# Designing a nanobody against YqfC

A lysine sits in a loop just ahead of two glutamates, offering a positive charge and a long, greasy stem beside a patch of hydrophobic strand residues. This site belongs to the sporulation protein YqfC from Halobacillus, and the binder was a nanobody (VHH) of 126 residues. All the structures and binding outcomes described here came from computation, not from experiment.

Target sequence: MSKWQNQLRNWVSQYFDLPADVMLDLPRITTIGSLHAYVENCTGLLHFSDQEVRIQYRRGELSIKGKDLRIKMMLKEELLLEGELQSIDFKELKEGGVE

Starting nanobody: QVQLVESGGGLVQAGDSLRLSCAASGRTSSSYTYGWFRQALGKEREFVAVIFWSGGGTYYTDSVKGRFTISRDNAKNTVYLQMNSLKPEDTAVYYCARSSGGTGLLLGYDDDYDYWGQGTQVTVSS

Predicted starting complex, target first:
């Protein structure tokens, strides 16, 4: 992780009082009402439109649906989403990916 | 075996517009995420814009928001960067890059891109 990314992460943790151990394996979503979602510990962006953002994390997929969705800030493992948020769905990936 | 060729660079004055093109040779696919990066003399290469393969969403570095627009024409296998209201600080070599598909936050870390073009120079005077 780059030096300036670590500085930003530390600033966000101090401002939002985030537990450090959650940042390793699980997605963390911090919302301000239905207007903002700050997503941490993501490993990928699978889909991005103004109505749906699908985000990969280590153990699954996170789907955020809404209106006028836009990404305000995006880093390697974090993003800040703005818009009218309507739903947040977690889908845990089955081990091995086979039925 | 994929080659990315940028074109459209040149010397312009502040306030002018340019459109950069990135033509991809090889297999055509809408499954690829494309990014534009730039490198000014004596500086590290920096992220400019990305267009995602799924959903067509775009993201821009703060210094170009509202002035630059990334787009693509899948039929022509070409990605564009429309640059309006150019400033001298936009002077750089601009690179097109491609990732193999929808994993990773392809946001400004050139490690996430598999293929790079040779670059096109954009120079914005006074």
């Amino acid at each position: 992780m780059s030096k300036w990314q670590n500085q930003l992460r530390n600033w966000v943790s101090q401002y939002f009082d985030l537990p450090a151990d959650v940042m390793l394996d699980l997605p963390r979503i911090t919302t301000i009402g239905s207007l903002h979602a700050y997503v941490e510990n993501c490993t990928g962006l699978l889909h991005f439109s103004d109505q749906e953002v699908r985000i990969q994390y280590r153990r699954g997929e996170l789907s955020i649906k809404g209106k006028d969705l836009r990404i305000k800030m995006m880093l390697k493992e974090e993003l800040l989403l703005e818009g009218e948020l309507q739903s947040i769905d977690f889908k845990e990936l089955k081990e091995g990916g086979v039925e | 075996q994929v080659q990315l060729v940028e074109s459209g660079g040149g010397l312009v004055q502040a306030g002018d517009s340019l459109r950069l093109s990135c033509a991809a040779s090889g297999r055509t696919s809408s499954s690829y995420t494309y990014g534009w990066f730039r490198q000014a003399l004596g500086k590290e290469r920096e992220f400019v814009a990305v267009i995602f393969w799924s959903g067509g969403g775009t993201y821009y570095t703060d210094s170009v928001k509202g002035r630059f627009t990334i787009s693509r024409d899948n039929a022509k296998n070409t990605v564009y960067l429309q640059m309006n209201s150019l400033k001298p600080e936009d002077t750089a070599v601009y690179y097109c890059a491609r990732s193999s598909g929808g994993t990773g936050l392809l946001l400004g870390y050139d490690d996430d891109y598999d293929y790079w073009g040779q670059g096109t120079q954009v120079t914005v005077s006074s």

Residues are numbered sequentially along each chain, not by an antibody scheme. Each round made one or more replacements in the parent sequence, meaning the best design up to that point, and was compared with it.

At the start, two binder loops formed the interface. In CDR2, F52 packed against target L45, F48 and M74, S54 hydrogen-bonded to target H47, and Y59 lay on target I71, M73 and M74. In CDR3, L105 nestled among target C42, G44, L45, K76 and E77, L107 touched target M74 and L75, and Y109 rested on the lysine, K76.

## CDR3 and the target's lysine loop

Round 1 made the replacement D110E in CDR3, and the ranking was essentially unchanged. Neither acid held a steady contact with the target. Elsewhere, binder F52 traded target M74 for L46 and H47, binder L106 reached K76, and binder L107 left M74 and L75, with no net benefit. The parent sequence was kept.

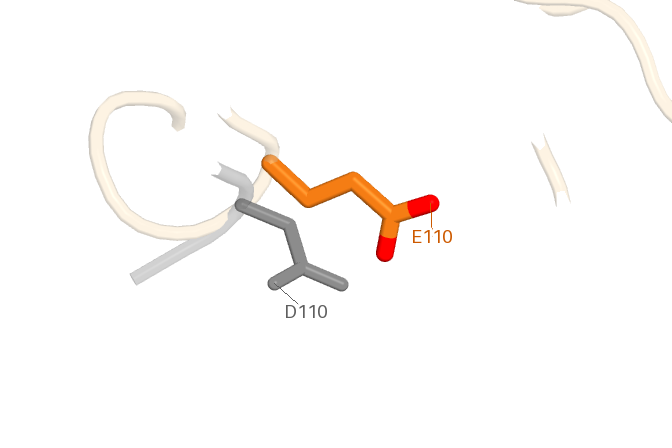
D110E, with no target residue near enough to draw; close-ups show the old side chain in gray, the new in orange and target residues in blue. Dashes in these pictures mark polar contacts in a single prediction; the text follows the consensus of the predictions, so the two can differ.

G104I, in round 2, also ranked about level with the parent sequence. The glycine had made a backbone-to-backbone hydrogen bond with target T43. The variant could not be placed with confidence, so whether that bond survived the branched side chain was unknown. It was not adopted.

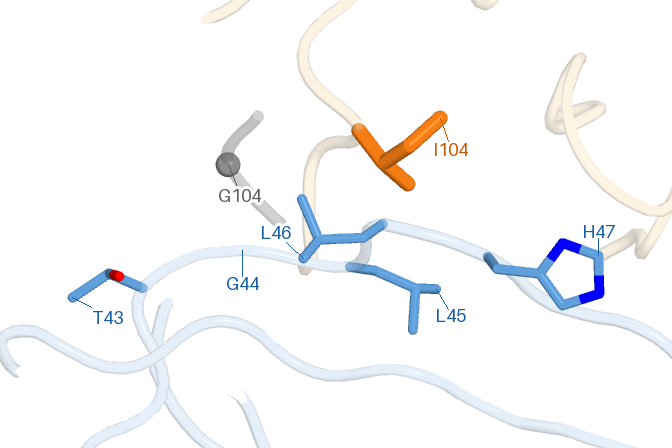
G104I laid onto the earlier design's pose, beside target T43, G44, L45, L46 and H47.

Round 3 tested Y109W, which underperformed in silico. The tyrosine had packed on target K76, as aromatic rings often do along a lysine's stem. The larger indole may have fitted that spot less well, but the variant had no reliable pose to confirm it, and the tyrosine stayed.

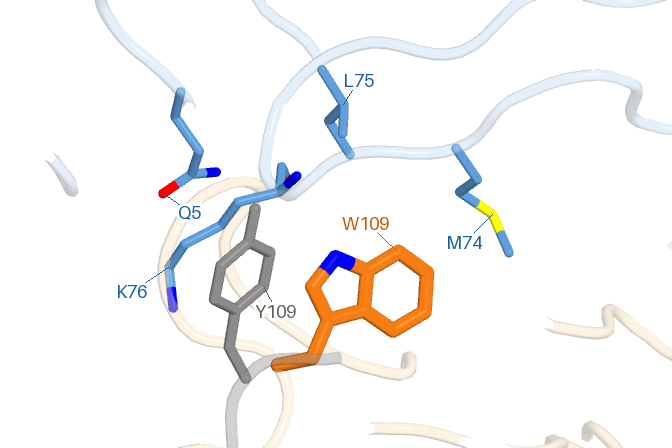
Y109W overlaid on the earlier pose, with target Q5, M74, L75 and K76.

## CDR2 and CDR3 along the target's strands

Round 4 combined Y59D with L105I, and the predicted effect was negative. Y59 had covered target I71, M73 and M74 and hydrogen-bonded to the M74 backbone, while L105 had packed between the G44–L45 strand and the K76 loop. The new arrangement was uncertain. A short, charged aspartate is a poor substitute for a ring on a hydrophobic patch, which made Y59D a plausible cause, although the two replacements were not separated. Both were dropped.

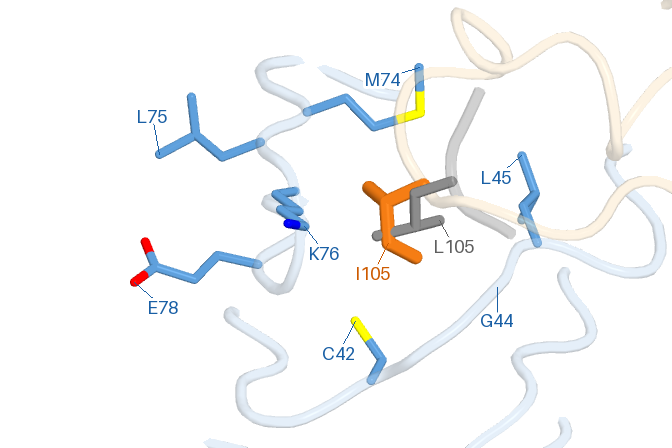
L105I among target C42, G44, L45, M74, L75, K76 and E78.

G104D, in round 5, ranked worse and was discarded. As with isoleucine, no dependable pose showed what became of the backbone bond to target T43. Since the bulkier isoleucine had left the ranking level, size alone seemed an unlikely explanation. The cost of bringing a carboxylate against the target's strand may have mattered more.

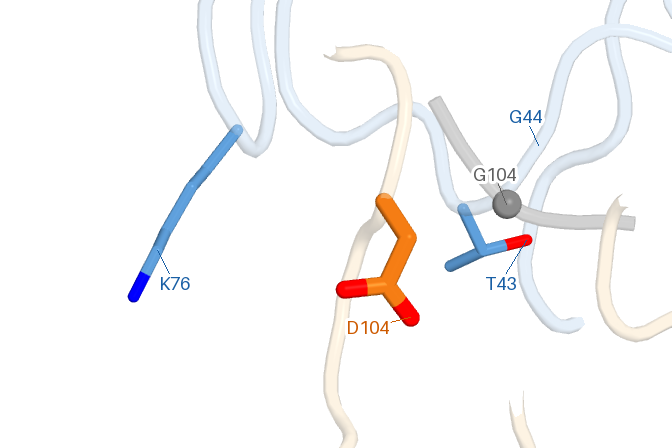
G104D near target T43, G44 and K76.

In round 6, S54D and T103R together underperformed the parent sequence. Binder S54 had packed on and hydrogen-bonded to target H47, and its backbone had paired with that of F48. Binder T103 had only grazed target G44. The model did not settle on a pose for the two charged residues, so the contacts offered no explanation, and the pair was not kept.

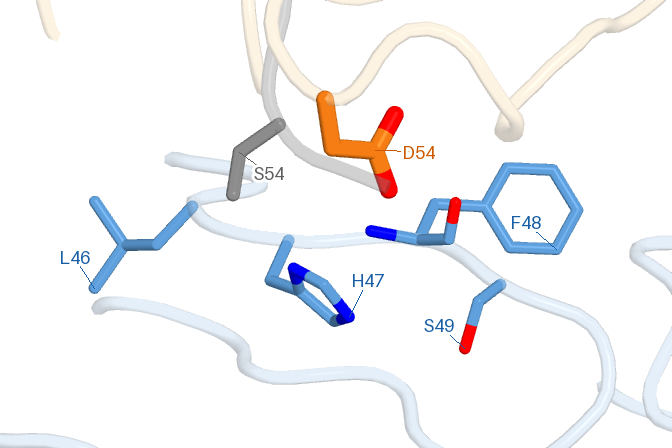
S54D superposed on the earlier pose, next to target L46, H47, F48 and S49.

Round 7 introduced G55D, T103E and L105F, a set expected to reduce affinity. G55 had brushed target H47, F48 and S49, T103 had brushed G44, and L105 had been closely surrounded by target residues. Added charge at the rim or a rigid ring in the leucine's place could each have been responsible. With no trustworthy pose, neither idea could be checked, and the parent sequence stood.

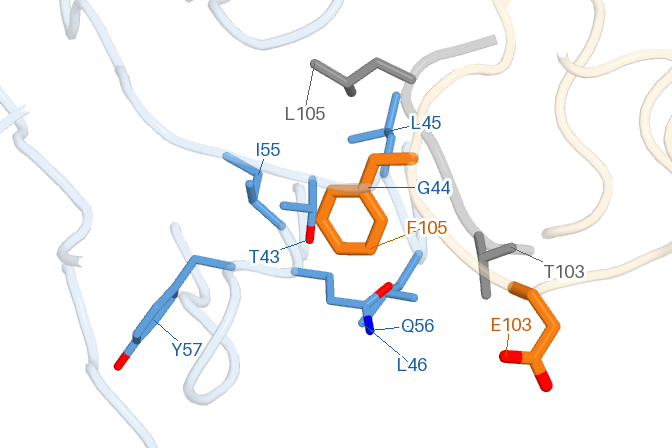
L105F and T103E laid onto the earlier pose, with target T43, G44, L45, L46, I55, Q56 and Y57.

Round 8 brought together S54D, T103R and L106W, and this variant outperformed the parent sequence in silico. L106 had made no steady contact, whereas W106 packed on target C42, T43, G44, M74, K76 and E77 and hydrogen-bonded to the T43 backbone. An indole suits such a site because it offers both a broad nonpolar face and an NH donor.

The pose shifted, with the tryptophan occupying much of the surface that L105 had covered. Binder D54 kept the contacts with target H47 and added a salt bridge to target R54, while R103 only skimmed L45, L46 and Q56. Binder F52 exchanged M74 for L46 and H47, Y59 exchanged M73 for F48, and both positions 54 and 57 lost their backbone pairing with F48.

Because this variant differed from that of round 6 only by L106W, the tryptophan could be credited with reversing that result. All three replacements entered the parent sequence.

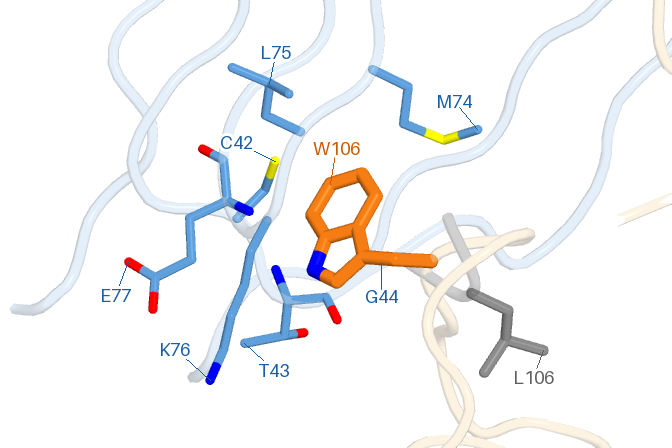
L106W with target C42, T43, G44, M74, L75, K76 and E77.

## The hydrophobic patch around target L45 and M74

Y59P, L105K and Y109F, combined in round 9, ranked far worse. In the parent sequence, Y59 packed on target F48 and I71 and hydrogen-bonded to the I71 backbone, L105 paired its backbone with target L45, and Y109 lay on K76. The variant's placement was unresolved. Proline removed an aromatic ring and could have distorted the backbone, lysine added charge near a nonpolar surface, and phenylalanine lacked the tyrosine's hydroxyl. Their shares of the loss were unknown, and none was retained.

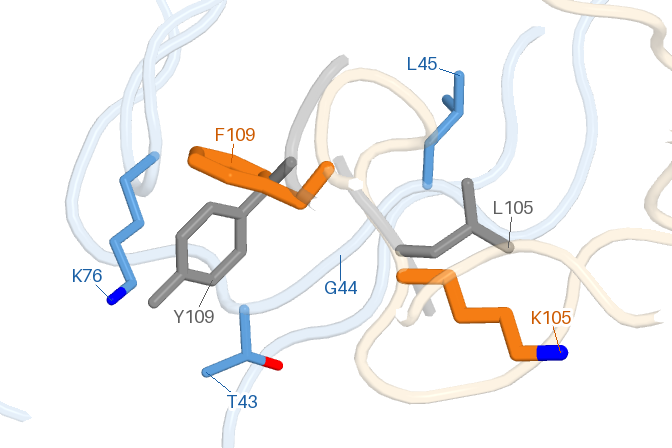
L105K and Y109F near target T43, G44, L45 and K76.

For G56D with L107P, in round 10, the predicted effect was positive. Position 56 had no steady contact before or after, and P107 packed on target L45 and M74 just as the leucine had. Binder Y59 gained packing on M74 but lost its bond to the I71 backbone, W106 reached L45, and D54 lost its packing on H47. Proline may have stiffened CDR3 next to the tryptophan while preserving a nonpolar contact, though it was never tested alone. Both replacements were carried forward.

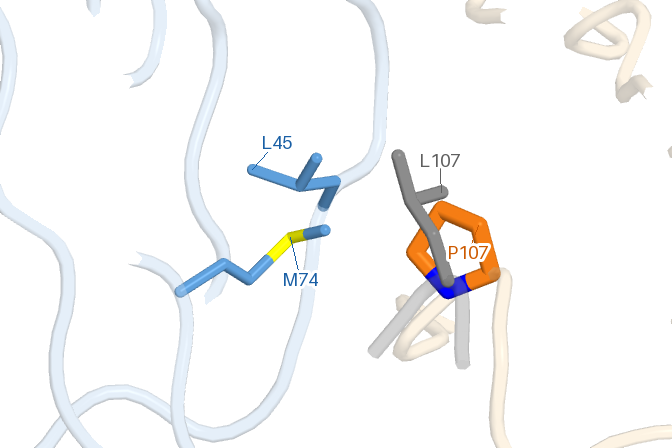
L107P against target L45 and M74.

Round 11 made the single replacement W106T, which underperformed by a wide margin. The tryptophan had spanned target C42 through L45 as well as M74, K76 and E77, and had bonded to the T43 backbone. With threonine there was no convincing pose. Taken with the earlier leucine, this suggested that neither a moderate aliphatic side chain nor a small hydrogen-bonding one could do the indole's job. W106 remained.

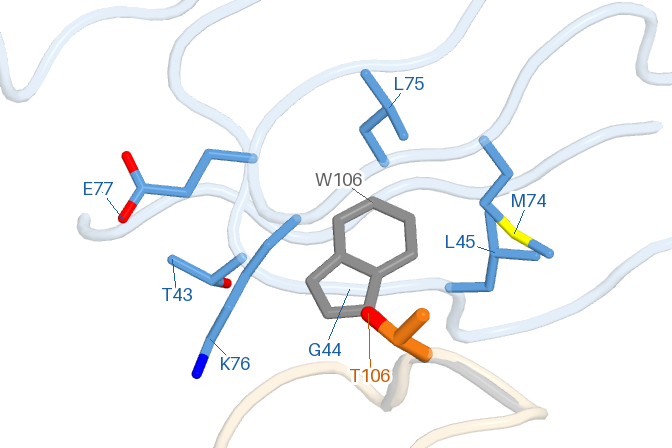
W106T overlaid on the earlier pose, with target T43, G44, L45, M74, L75, K76 and E77.

## Target K76 and the rim of the interface

D112E, in round 12, was expected to enhance affinity. The aspartate had made no steady contact, but the glutamate formed a salt bridge with target K76, and binder D111 gained one to the same lysine. The extra methylene probably gave the carboxylate the reach it needed. The same lengthening at position 110 had produced no contact in the starting design, so placement appeared to matter as much as charge. E112 joined the parent sequence.

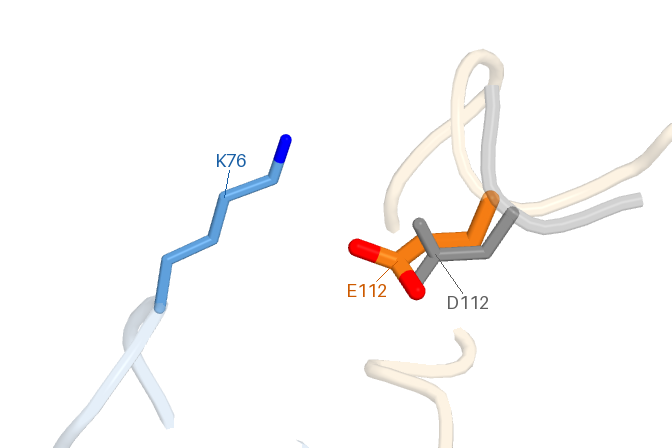
D112E and target K76.

Round 13 paired W53S with L105I, and the variant ranked better. W53 had only grazed target L46, and the serine made no steady contact. I105 preserved the backbone pairing with target L45, and binder Y109 gained packing on L75. Branching at the beta carbon favors an extended backbone, so isoleucine may have suited this pairing, though removing an underused tryptophan could also have helped. L105I had been part of a losing pair in round 4, but with a different partner and before the pose shifted. Both replacements were kept.

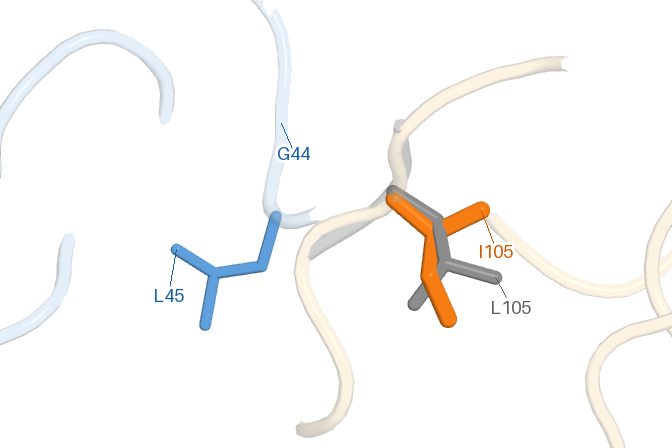
L105I beside target G44 and L45.

## CDR1 and the flanks of CDR2 and CDR3

S29F, G108P and D114A, in round 14, had no appreciable predicted effect. Positions 29 and 114 made no steady contact in either form. P108 packed on target M74 where the glycine had held no contact, while binder G57 lost a backbone hydrogen bond to target H47. The added packing did not translate into a better ranking, and the parent sequence was unchanged.

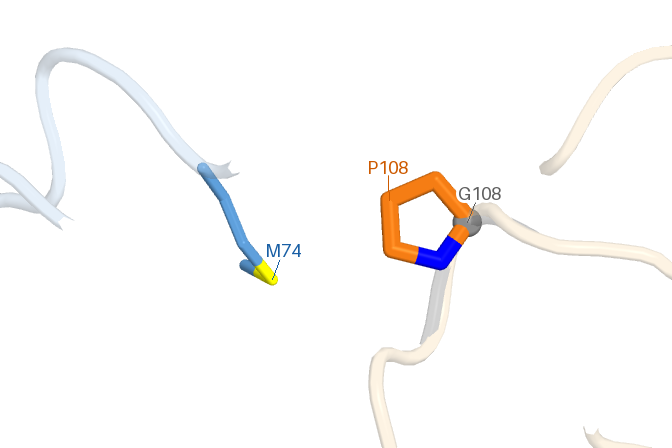
G108P next to target M74.

Round 15 tried T33S in CDR1, which performed on a par with the parent sequence in silico. Neither threonine nor serine engaged the target steadily, so the missing methyl group probably mattered little. Binder D56 picked up packing on target H47, but the variant was not adopted.

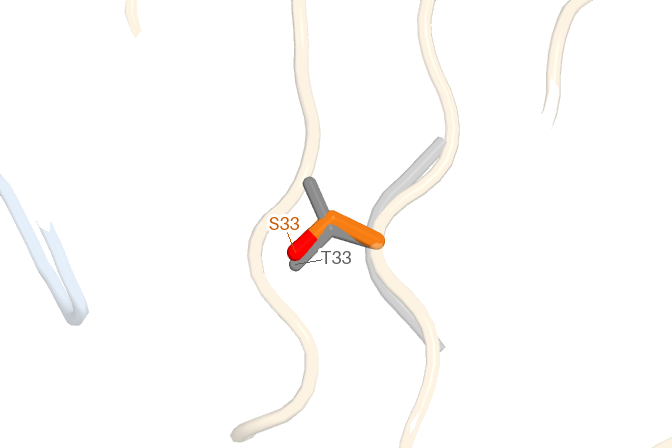
T33S, with no target residue close enough to be drawn.

S29F alone, in round 16, left the ranking much as it was. Like the serine, the phenylalanine found no steady partner on the target. Binder W106 gained contact with target L79, and G57 again lost its bond to H47. An aromatic ring evidently offered little where it had nothing to pack against, and S29 stayed.

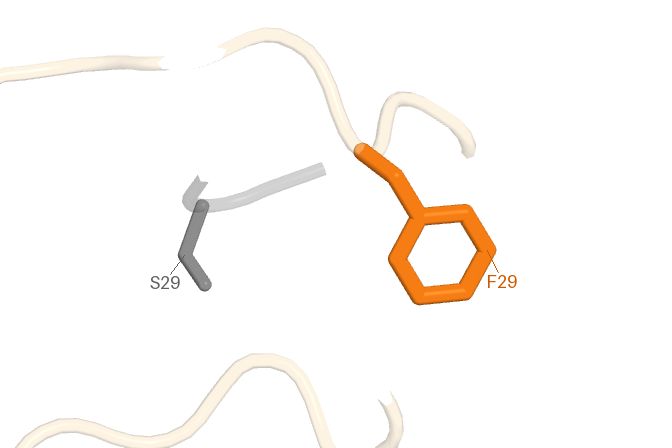
S29F, with the old binder laid onto the new pose and no target residue near enough to draw.

Round 17 combined T58G, Y109L and D111S, and was expected to reduce affinity. G58 kept the backbone pairing with target F48 that T58 had made. However, L109 lost the tyrosine's packing on target L75 and K76, and S111 lost the salt bridge to K76. The bridge from binder E112 also disappeared, as did the bond from G57 to H47. Losing this hold on the lysine was the likeliest explanation, although no single replacement could be blamed. The variant was set aside.

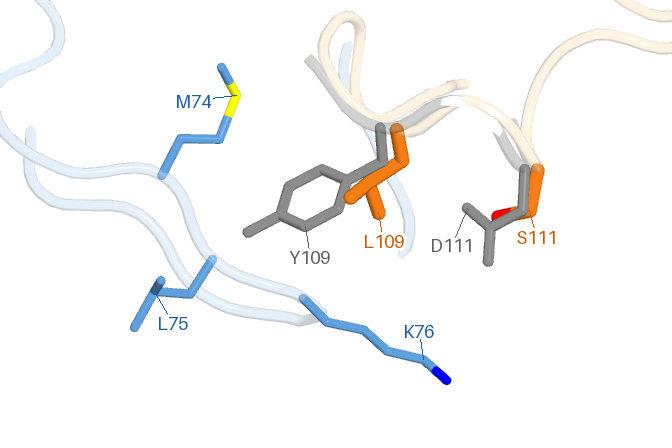
Y109L and D111S near target M74, L75 and K76.

## What the target wants from a binder

The best design overall came from round 13 and carried W53S, S54D, G56D, T103R, L105I, L106W, L107P and D112E. It ranked far better than the starting nanobody, and its interface was predicted with confidence.

Final nanobody: QVQLVESGGGLVQAGDSLRLSCAASGRTSSSYTYGWFRQALGKEREFVAVIFSDGDGTYYTDSVKGRFTISRDNAKNTVYLQMNSLKPEDTAVYYCARSSGGRGIWPGYDDEYDYWGQGTQVTVSS

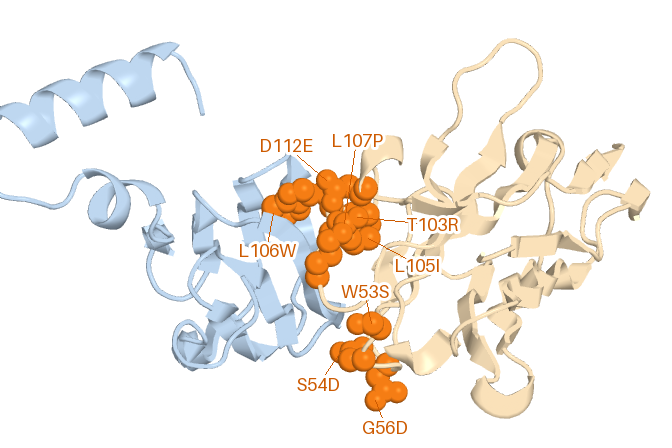
The whole final complex, with the target in pale blue, the binder in pale orange and the side chains that differ from the start as orange spheres.

Most clearly, the predictions favored tryptophan at binder position 106, lying between the target's C42–L45 stretch and M74, K76 and E77, and hydrogen-bonding to the T43 backbone. Beside it, the best design had isoleucine at 105, its backbone paired with target L45, and a compact, nonpolar proline at 107 on L45 and M74. Around target K76, the predictions favored tyrosine at 109 for packing and acids at 111 and 112 for salt bridges, with glutamate preferred at 112.

In CDR2, the favored design placed the aromatic rings of F52 on target L45 through F48 and of Y59 on F48, I71 and M74. Binder D54 met target H47 and R54, although it was favored only in the company of W106. Backbone hydrogen bonds from binder G57 to H47, T58 to F48 and G104 to Q56 completed the interface.

The predictions argued against shrinking W106 and, in the starting pose, against aspartate at 104 or tryptophan at 109. Combinations that removed the ring at 59 or stripped away the partners of K76 also ranked worse. The replacements tried at 29, 33 and 110, which found no steady contact with the target, made little predicted difference.